# Reshaping a minibinder against a bacterial helix-turn-helix domain protein

The target was a bacterial helix-turn-helix domain protein, possibly one domain of a longer chain. Its site was largely helical and hydrophobic, combining residues near the N-terminus, a central loop and the later helices, with charged side chains scattered among them.

Target sequence: MLNEALRLMRVFHDMKQKELAEKLGISKSHLSEIESGKKVPTLALLNRYSEVFGIPVSSIMFFSENLNSGVKIEKARTFVSSKILALMKFIAERSGHTHAE

Starting binder, 76 residues with three helices: SNIYDDAGIGQRILNRLIREVNELMAANPYISEEDKELGRRTFALASAYGERDAAIRRRAISTLEEIAIVLRALAQ

In silico complex, binder last:
């Protein structure tokens, strides 16, 4: 669910609700209601999340759907492997000036 | 800009995410030992290069967050 995905993003950055609320320009109570699922964030607020965390809104929505949809074990394993490999390739290209084939 | 552009703050976030993702992967029976080792090596490189390259730091943080969400869903 979207509220759980947004809460996990904050927790992974070691941020308190008050700290994130300040960065988003909302009250701590409003953030608490969003993270508990009592209120649905506006698109404008999701864009603020995207700016603060550097994650596209589309990726936030993808996490929300897959976090609560019962992601299949095989799809989850393949997703993890592909993300690690893509990151390794990105680092190699930026750090080594690799010759293109 | 975003919080990942500050090298001190961004690097602390990156290193914390690396630790948490490595722990989640180590505890997960569905991730192969080969992929766990690839992750450890890749994330160590990301930390080393991310200290001086904000683009690597941003990409690594984003990647680690995507992985962590999926691994936590598997752990439930």
């Amino acid at each position: 669910m979207l509220n759980e995905a947004l809460r996990l993003m904050r927790v992974f950055h070691d941020m308190k609700q008050k700290e994130l609320a300040e960065k988003l320009g909302i009250s701590k109570s409003h953030l608490s209601e969003i993270e508990s699922g009592k209120k649905v964030p506006t698109l404008a607020l999701l864009n603020r999340y995207s700016e603060v965390f550097g994650i596209p809104v589309s990726s936030i929505m993808f996490f929300s759907e897959n976090l609560n949809s019962g992601v299949k074990i095989e799809k989850a394993r393949t997703f993890v492997s592909s993300k690690i490999l893509a990151l390794m390739k990105f680092i190699a290209e930026r750090s080594g000036h690799t010759h293109a084939e | 800009s975003n919080i990942y552009d500050d090298a001190g703050i961004g690097q602390r976030i990156l290193n914390r995410l690396i630790r948490e993702v490595n722990e989640l992967m180590a505890a997960n029976p569905y991730i192969s030992e080969e992929d766990k080792e690839l992750g450890r090596r890749t994330f160590a490189l990301a930390s080393a290069y991310g200290e001086r390259d904000a683009a690597i730091r941003r990409r690594a943080i984003s990647t680690l967050e995507e992985i962590a969400i999926v691994l936590r869903a598997l752990a439930q």

All structures and outcomes described here were predicted by computer, and none was measured. Each design was made from the best one so far, the incumbent, and its swaps were carried forward only if it ranked higher. Target residues are labelled as such, and all others belong to the binder.

## R12I and L74A

R12 in helix 1 had no steady contact, while L74 in helix 3 rested against target I73 and A76. Due to R12I and L74A, the predicted interaction was undermined.

Neither new residue held a contact, and E65 left target I55. Alanine was probably too short to reach the hydrophobic patch that leucine had covered, although R12I may have contributed.

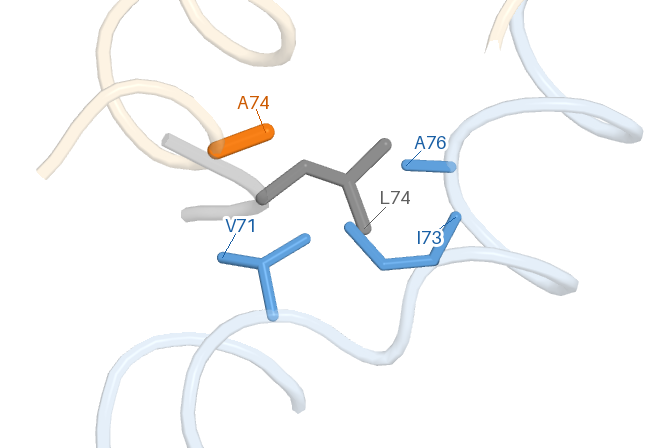
L74A beside target V71, I73 and A76, with the old side chain gray, the new one orange and target residues blue. Dashes in these pictures mark polar contacts in a single prediction; a bond that most other predictions lack is treated as absent in the text.

## I3L

I3, in the N-terminal loop, only grazed target K23. Once I3L was made, the binder was expected to grip the target about as tightly as the incumbent did.

L3 found no steady partner, and L71 lost touch with target V80. Exchanging two similar side chains at the fringe apparently mattered little, and the swap was not kept.

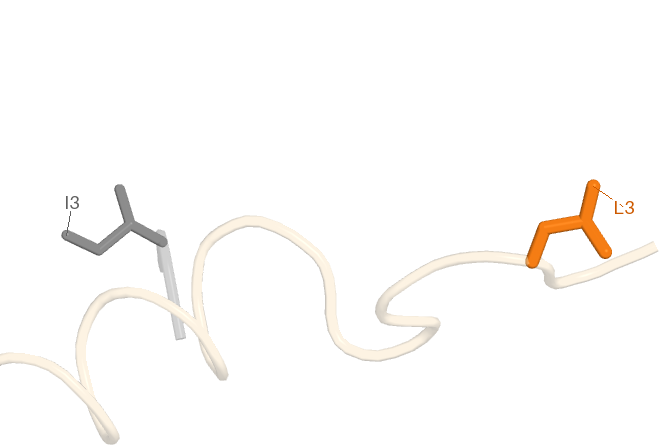
I3L, with the old binder laid onto the new pose and no target residue near enough to draw.

## I3L and F43K

This design paired the same loop swap with F43K in helix 2, where phenylalanine lay against target I84 and L87. Scoring the pair suggested poorer predicted binding.

Neither L3 nor K43 engaged the target steadily. Because I3L alone had been neutral, F43K was the likely cause: a charged lysine is a poor substitute for an aromatic ring against aliphatic side chains.

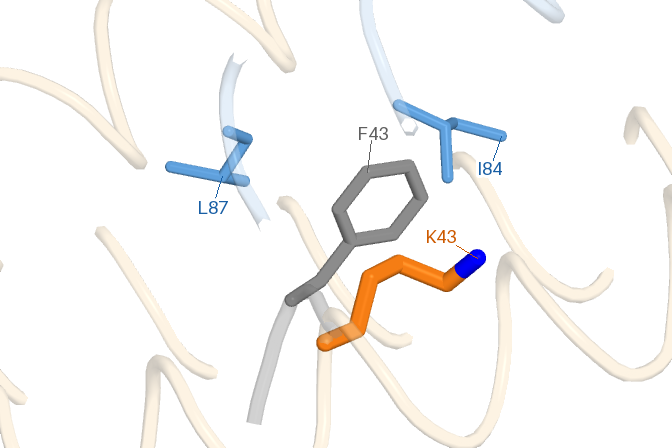
F43K beside target I84 and L87.

## M25L and G39A

M25 in helix 1 leaned on target I84, which G39 in helix 2 only brushed. With M25L and G39A in place, the target was predicted to be engaged as well as by the incumbent.

A39 now met target I84, while L25 merely skimmed target V80. L74 gained target V71, but F43 lost target I84 and L71 lost target V80. The added methyl group may have offset packing lost elsewhere.

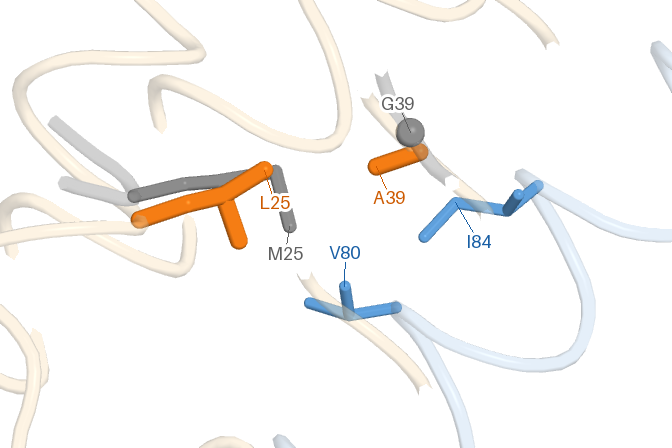
M25L and G39A near target V80 and I84.

## Y4I and E65D

Loop residue Y4 and helix 3 residue E65 both touched and hydrogen-bonded to target H13. Y4 also met target F53, and E65 met target I55. Assessed with Y4I and E65D, the modelled binder performed like the incumbent.

I4 made no steady contact, whereas the shorter acid D65 preserved those of glutamate. The tyrosine's contacts therefore seemed dispensable, at least in this pairing.

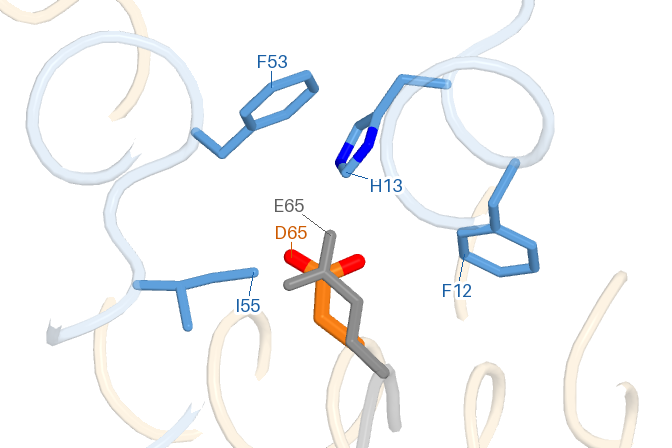
E65D among target F12, H13, F53 and I55.

## R59W and L74S

In helix 3, R59 lay along target L87 and F90, and L74 covered target I73 and A76. Due to R59W and L74S, the computed interaction was severely undermined.

W59 kept the same partners, but S74 only grazed target V71, I73 and A76. E65 traded target I55 for target F63, and E66 shifted its packing from target K83 to target F62. A small polar serine probably suited the hydrophobic patch badly, though losing arginine could also have mattered.

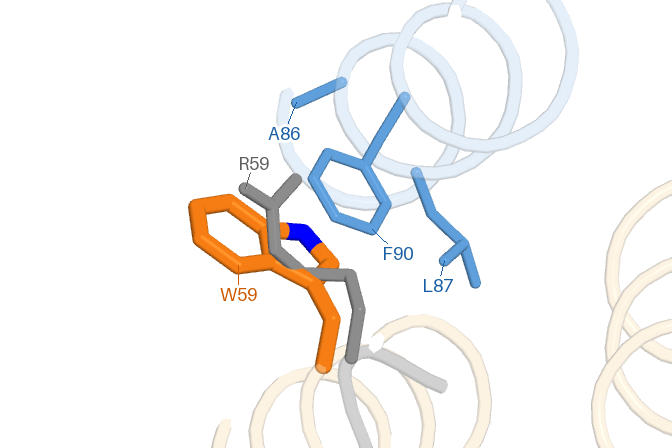
R59W beside target A86, L87 and F90.

## T42L and R59S

T42 in helix 2 sat against target I84, L87 and M88, and R59 against target L87 and F90. Once T42L and R59S were made, the binder was expected to grip the target far more loosely than the incumbent did.

The binder could not be placed reliably, so no contacts explained the result, and neither swap could be singled out.

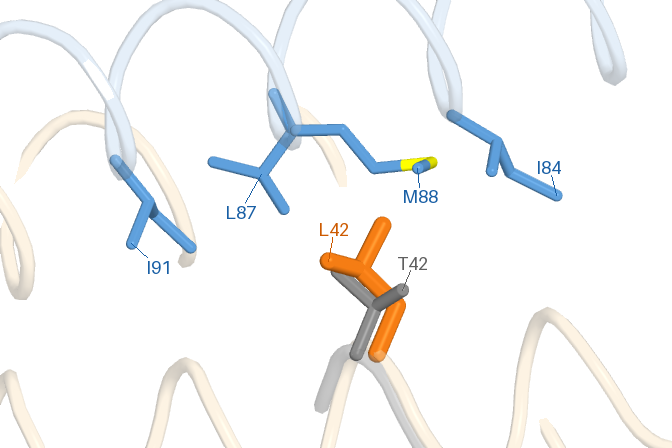
T42L with target I84, L87, M88 and I91.

## N2S

N2, in the N-terminal loop, made only glancing contact with target E51. Scoring N2S suggested unchanged predicted binding.

S2 had no steady partner, and L71 slipped off target V80. As with I3L, the tip of the chain appeared to contribute little.

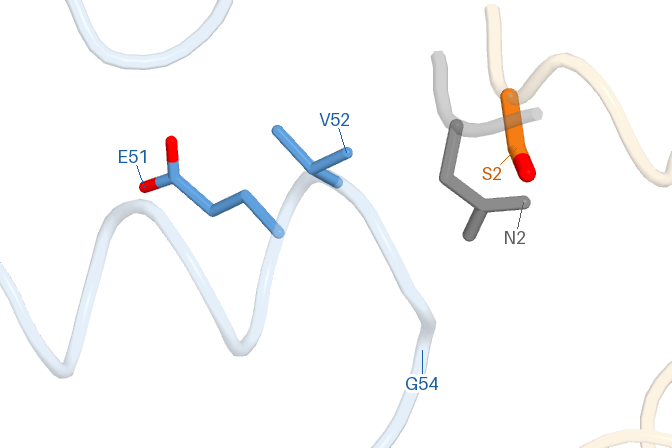
N2S near target E51, V52 and G54.

## E66R

E66 in helix 3 touched target F79 and K83, forming a salt bridge with the lysine. With E66R in place, the modelled target was engaged as well as by the incumbent, still the starting design.

The pose shifted. R66 kept target F79 and reached target D14 through a salt bridge and a hydrogen bond to its backbone. V70 gained target F12, but D35 lost its hydrogen bond to target S81, and E65 its packing against target H13 and I55. The reversed charge seemed to exchange one arrangement for a comparable one.

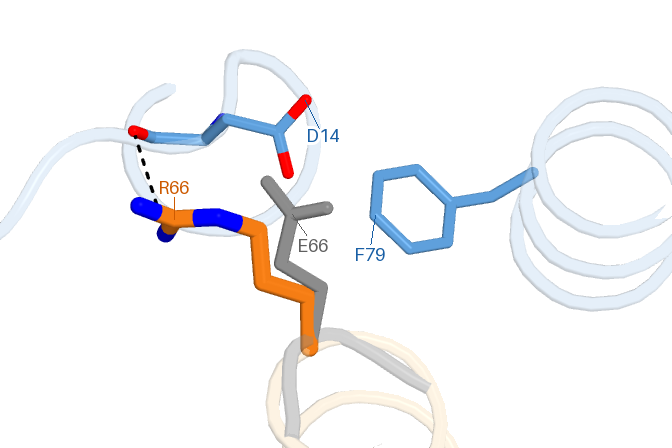
E66R with target D14 and F79, the old binder laid onto the new pose.

## D6N and I56V

Loop residue D6 had no steady contact, while I56 in helix 3 nestled among target F90, I91 and R94. Assessed with D6N and I56V, the binder outperformed the incumbent in the prediction, and both swaps were carried forward.

N6 remained unengaged, and V56 touched only target I91. Elsewhere, R16 gained a hydrogen bond to the backbone of target F12, E65 reached that same residue, and I69 met target A5. The smaller valine may have let the binder settle differently, or removing a negative charge may have helped.

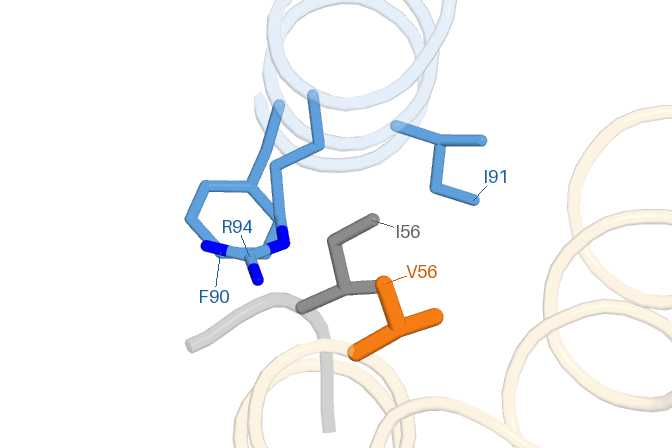
I56V beside target F90, I91 and R94.

## S62E and I69A

In helix 3, S62 lightly brushed target F53, G54 and I55, while I69 fitted against target A5, L8 and F63. Due to S62E and I69A, the predicted interaction was undermined.

Neither replacement held a contact, and the binder moved. R16 lost its bonds to target F12 and D14, and L17 came off target F12. Alanine probably left a hydrophobic gap, and glutamate may have fitted poorly beside the target loop.

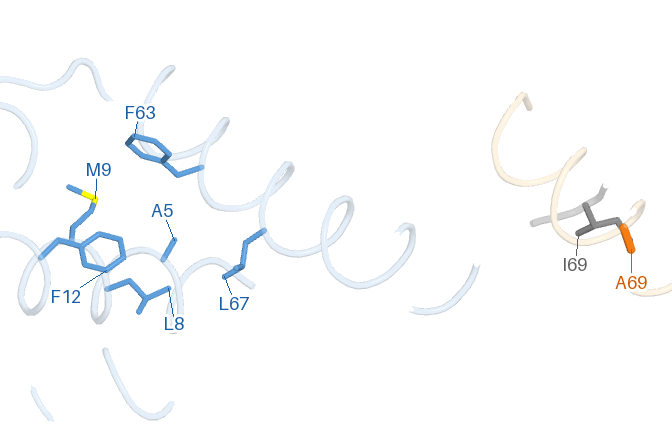
I69A among target A5, L8, M9, F12, F63 and L67.

## E65S

E65 now lay against target F12 and H13 and hydrogen-bonded to the histidine. Once E65S was made, the binder was expected to grip the target more tightly than the incumbent did, and it took that design's place.

S65 touched only target F12. However, I13 gained target D14, I61 gained target H13, and S62 formed a hydrogen bond to the backbone of target F53. A small neutral residue plausibly let its neighbours approach. The earlier E65D, paired with Y4I, had kept the charge and brought no gain.

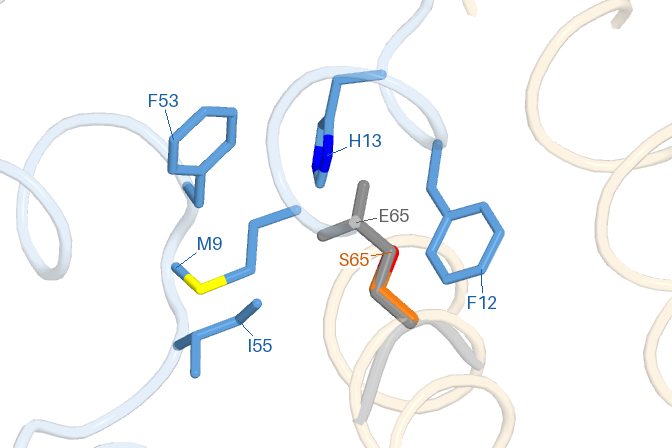
E65S among target M9, F12, H13, F53 and I55.

## R59M and E66D

R59 rested on target F90. E66 by now spanned target I55, F63, F79 and K83, with a hydrogen bond to target S59 and a salt bridge to the lysine. Scoring R59M and E66D suggested far poorer predicted binding.

M59 touched target L87 and F90, and V56 gained target F90. D66 kept only target F79 and K83, including the salt bridge, and the recent gains at I13, I61 and S62 vanished. Aspartate may have been too short, but this was also another steep drop involving the loss of R59.

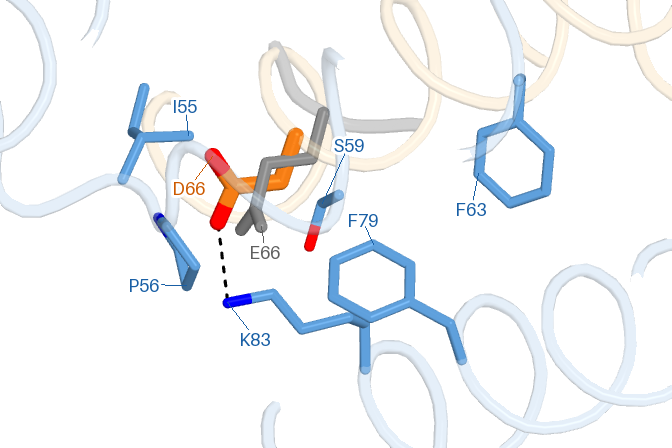
E66D among target I55, P56, S59, F63, F79 and K83.

## S47R and T63I

S47 in helix 2 had no steady partner, and T63 in helix 3 contacted target K83 and L87. With S47R and T63I in place, the target was predicted to be engaged better than by the incumbent, so both swaps were kept.

R47 also lacked a partner, while I63 retained threonine's contacts and added target A86. Isoleucine is branched like threonine but larger and nonpolar, which likely suited this surface. An indirect contribution from R47 remained possible.

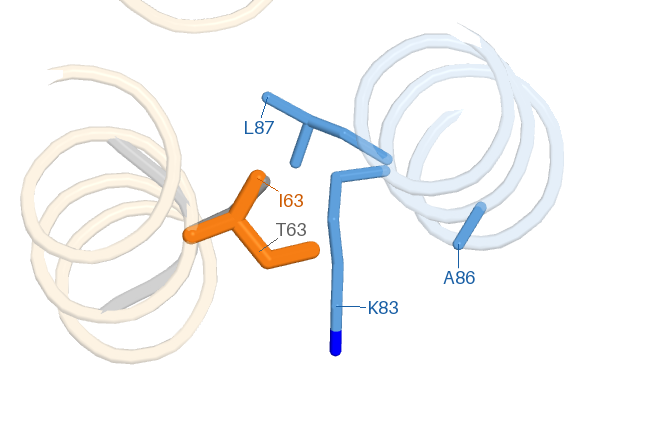
T63I beside target K83, A86 and L87.

## I13Q

I13 in helix 1 pressed against target H13 and D14. Assessed with I13Q, the modelled binder underperformed the incumbent by a wide margin.

Q13 gave up that packing for a hydrogen bond to the backbone of target F12. L38 gained target L85, but S62 lost a hydrogen bond to the backbone of target G54, and E66 its packing against target S59. The new polar bond apparently could not replace isoleucine's nonpolar fit.

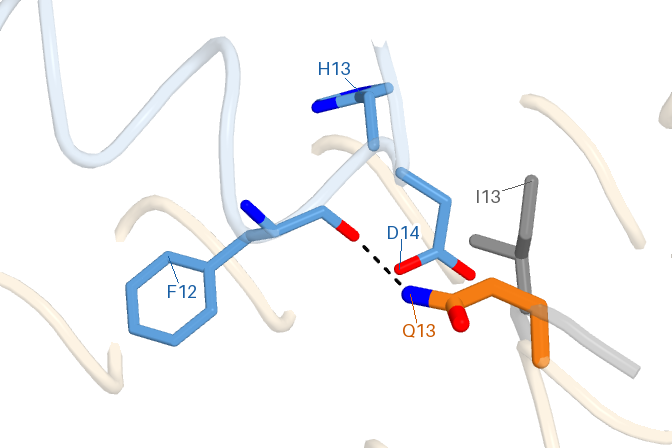
I13Q beside target F12, H13 and D14.

## A55E

A55, early in helix 3, scarcely reached target F90 and R94. After A55E, the predicted interaction was undisturbed.

E55 lay against target R94 without forming a salt bridge, and I63 lost target A86. Bringing opposite charges together seemed to add little here, and the incumbent stayed.

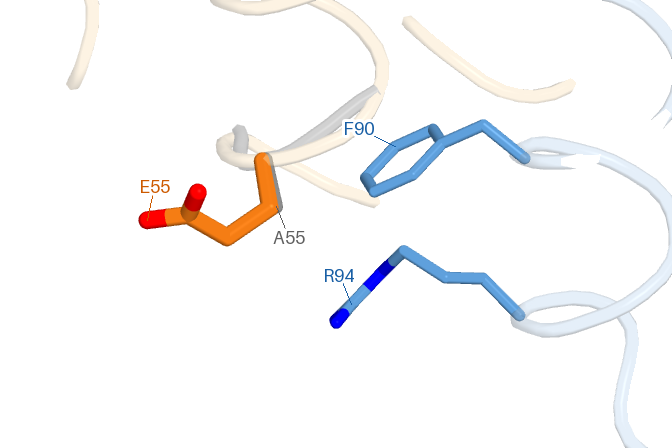
A55E near target F90 and R94.

## N28S and Y49H

Loop residue N28 made no steady contact, while Y49 in helix 2 covered target I91 and S95. Once N28S and Y49H were made, the binder was expected to grip the target about as tightly as the incumbent did.

S28 stayed unengaged, and H49 kept only target I91. S62 lost its bond to target G54, and E66 its packing against target S59. A smaller ring appeared sufficient, and those same two losses were probably not the main cost of I13Q.

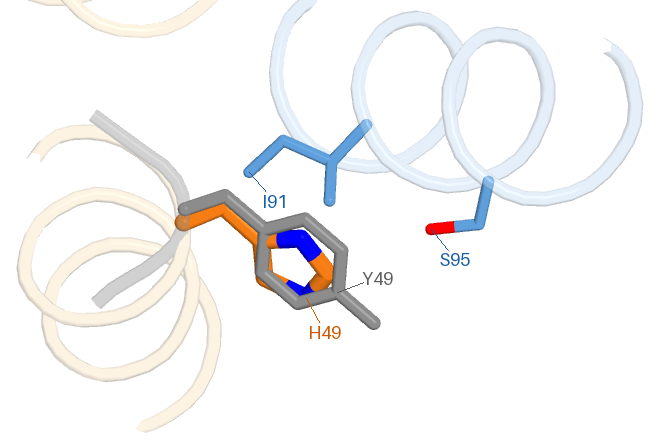
Y49H beside target I91 and S95.

## T42M

In the incumbent, T42 touched target L87 and M88. Scoring T42M suggested unchanged predicted binding.

M42 kept only target M88. E20 gained target F12, while F43 lost target I84 and A60 lost target L87. The position seemed to accept a longer side chain without benefit, so size alone was unlikely to explain the earlier result with T42L and R59S.

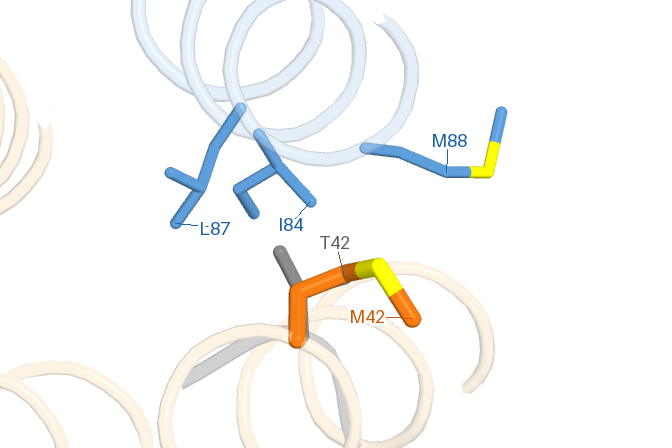
T42M beside target I84, L87 and M88.

## R16N and I69L

R16 in helix 1 bonded to the backbone of target F12 and formed a salt bridge with target D14. I69 sat among target A5, L8, F12 and F63. With R16N and I69L in place, the target was predicted to be engaged far worse than by the incumbent.

N16 held no contact, whereas L69 stayed in the cluster, exchanging target A5 for target M9. A73 lost target L67, E66 lost its packing against target S59, and L38 gained target L85. Asparagine's lack of reach and charge was the likelier cause, although leucine's different shape could have contributed.

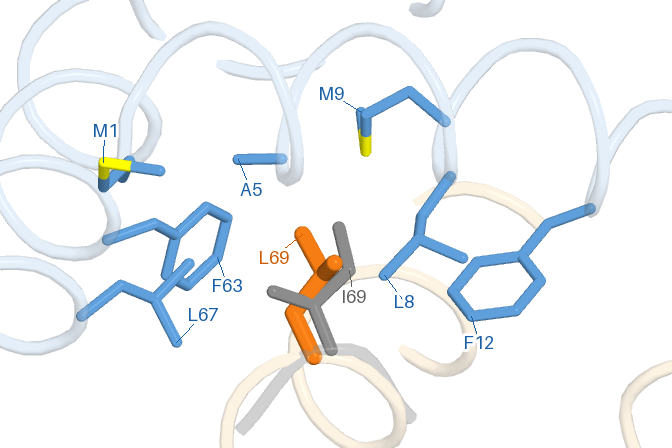
I69L among target M1, A5, L8, M9, F12, F63 and L67.

## The final design

The best design carried D6N, S47R, I56V, T63I and E65S, and in the predictions it ranked far above the start.

Final sequence: SNIYDNAGIGQRILNRLIREVNELMAANPYISEEDKELGRRTFALARAYGERDAAVRRRAISILSEIAIVLRALAQ

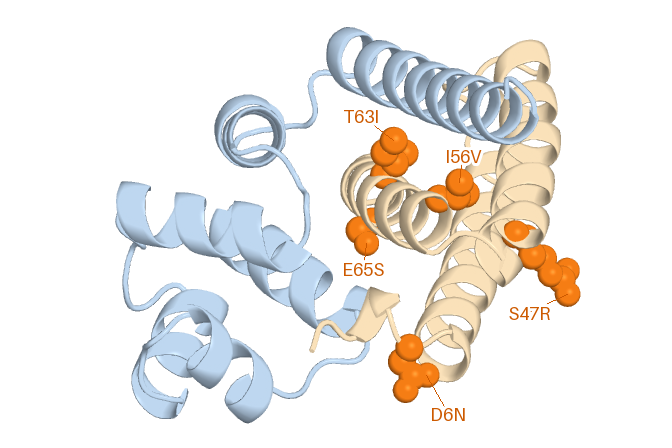
The whole final complex, with the target pale blue, the binder pale orange and side chains that differ from the start as orange spheres.

## What this target wants from a binder

The predictions favored a hydrophobic face on helix 3: I63 against target A86 and L87, I69 in the cluster around target L8, F12 and F63, and L74 over target I73 and A76. Nonpolar I13 and aromatic F43 supported it from the other helices, and polar replacements there gave the clearest evidence of what to avoid. Designs that shrank position 69 or 74 also fared worse, though each carried another swap.

Among polar residues, the favored design kept R16 for target D14, S62 for the backbone of target F53 and G54, and E66 for target S59 and K83, although arginine at 66 had been tolerated earlier in a shifted pose. Keeping R59 looked prudent, since every design replacing it fell sharply, but its role was never isolated.

A small neutral side chain was favored at 65, and valine at 56 as part of a pair. Swaps at 2, 3, 4, 49 and 55 left the predictions about level. Overall, the models favored close nonpolar fit and a few well-placed polar links, and disfavored trading that fit for a new hydrogen bond.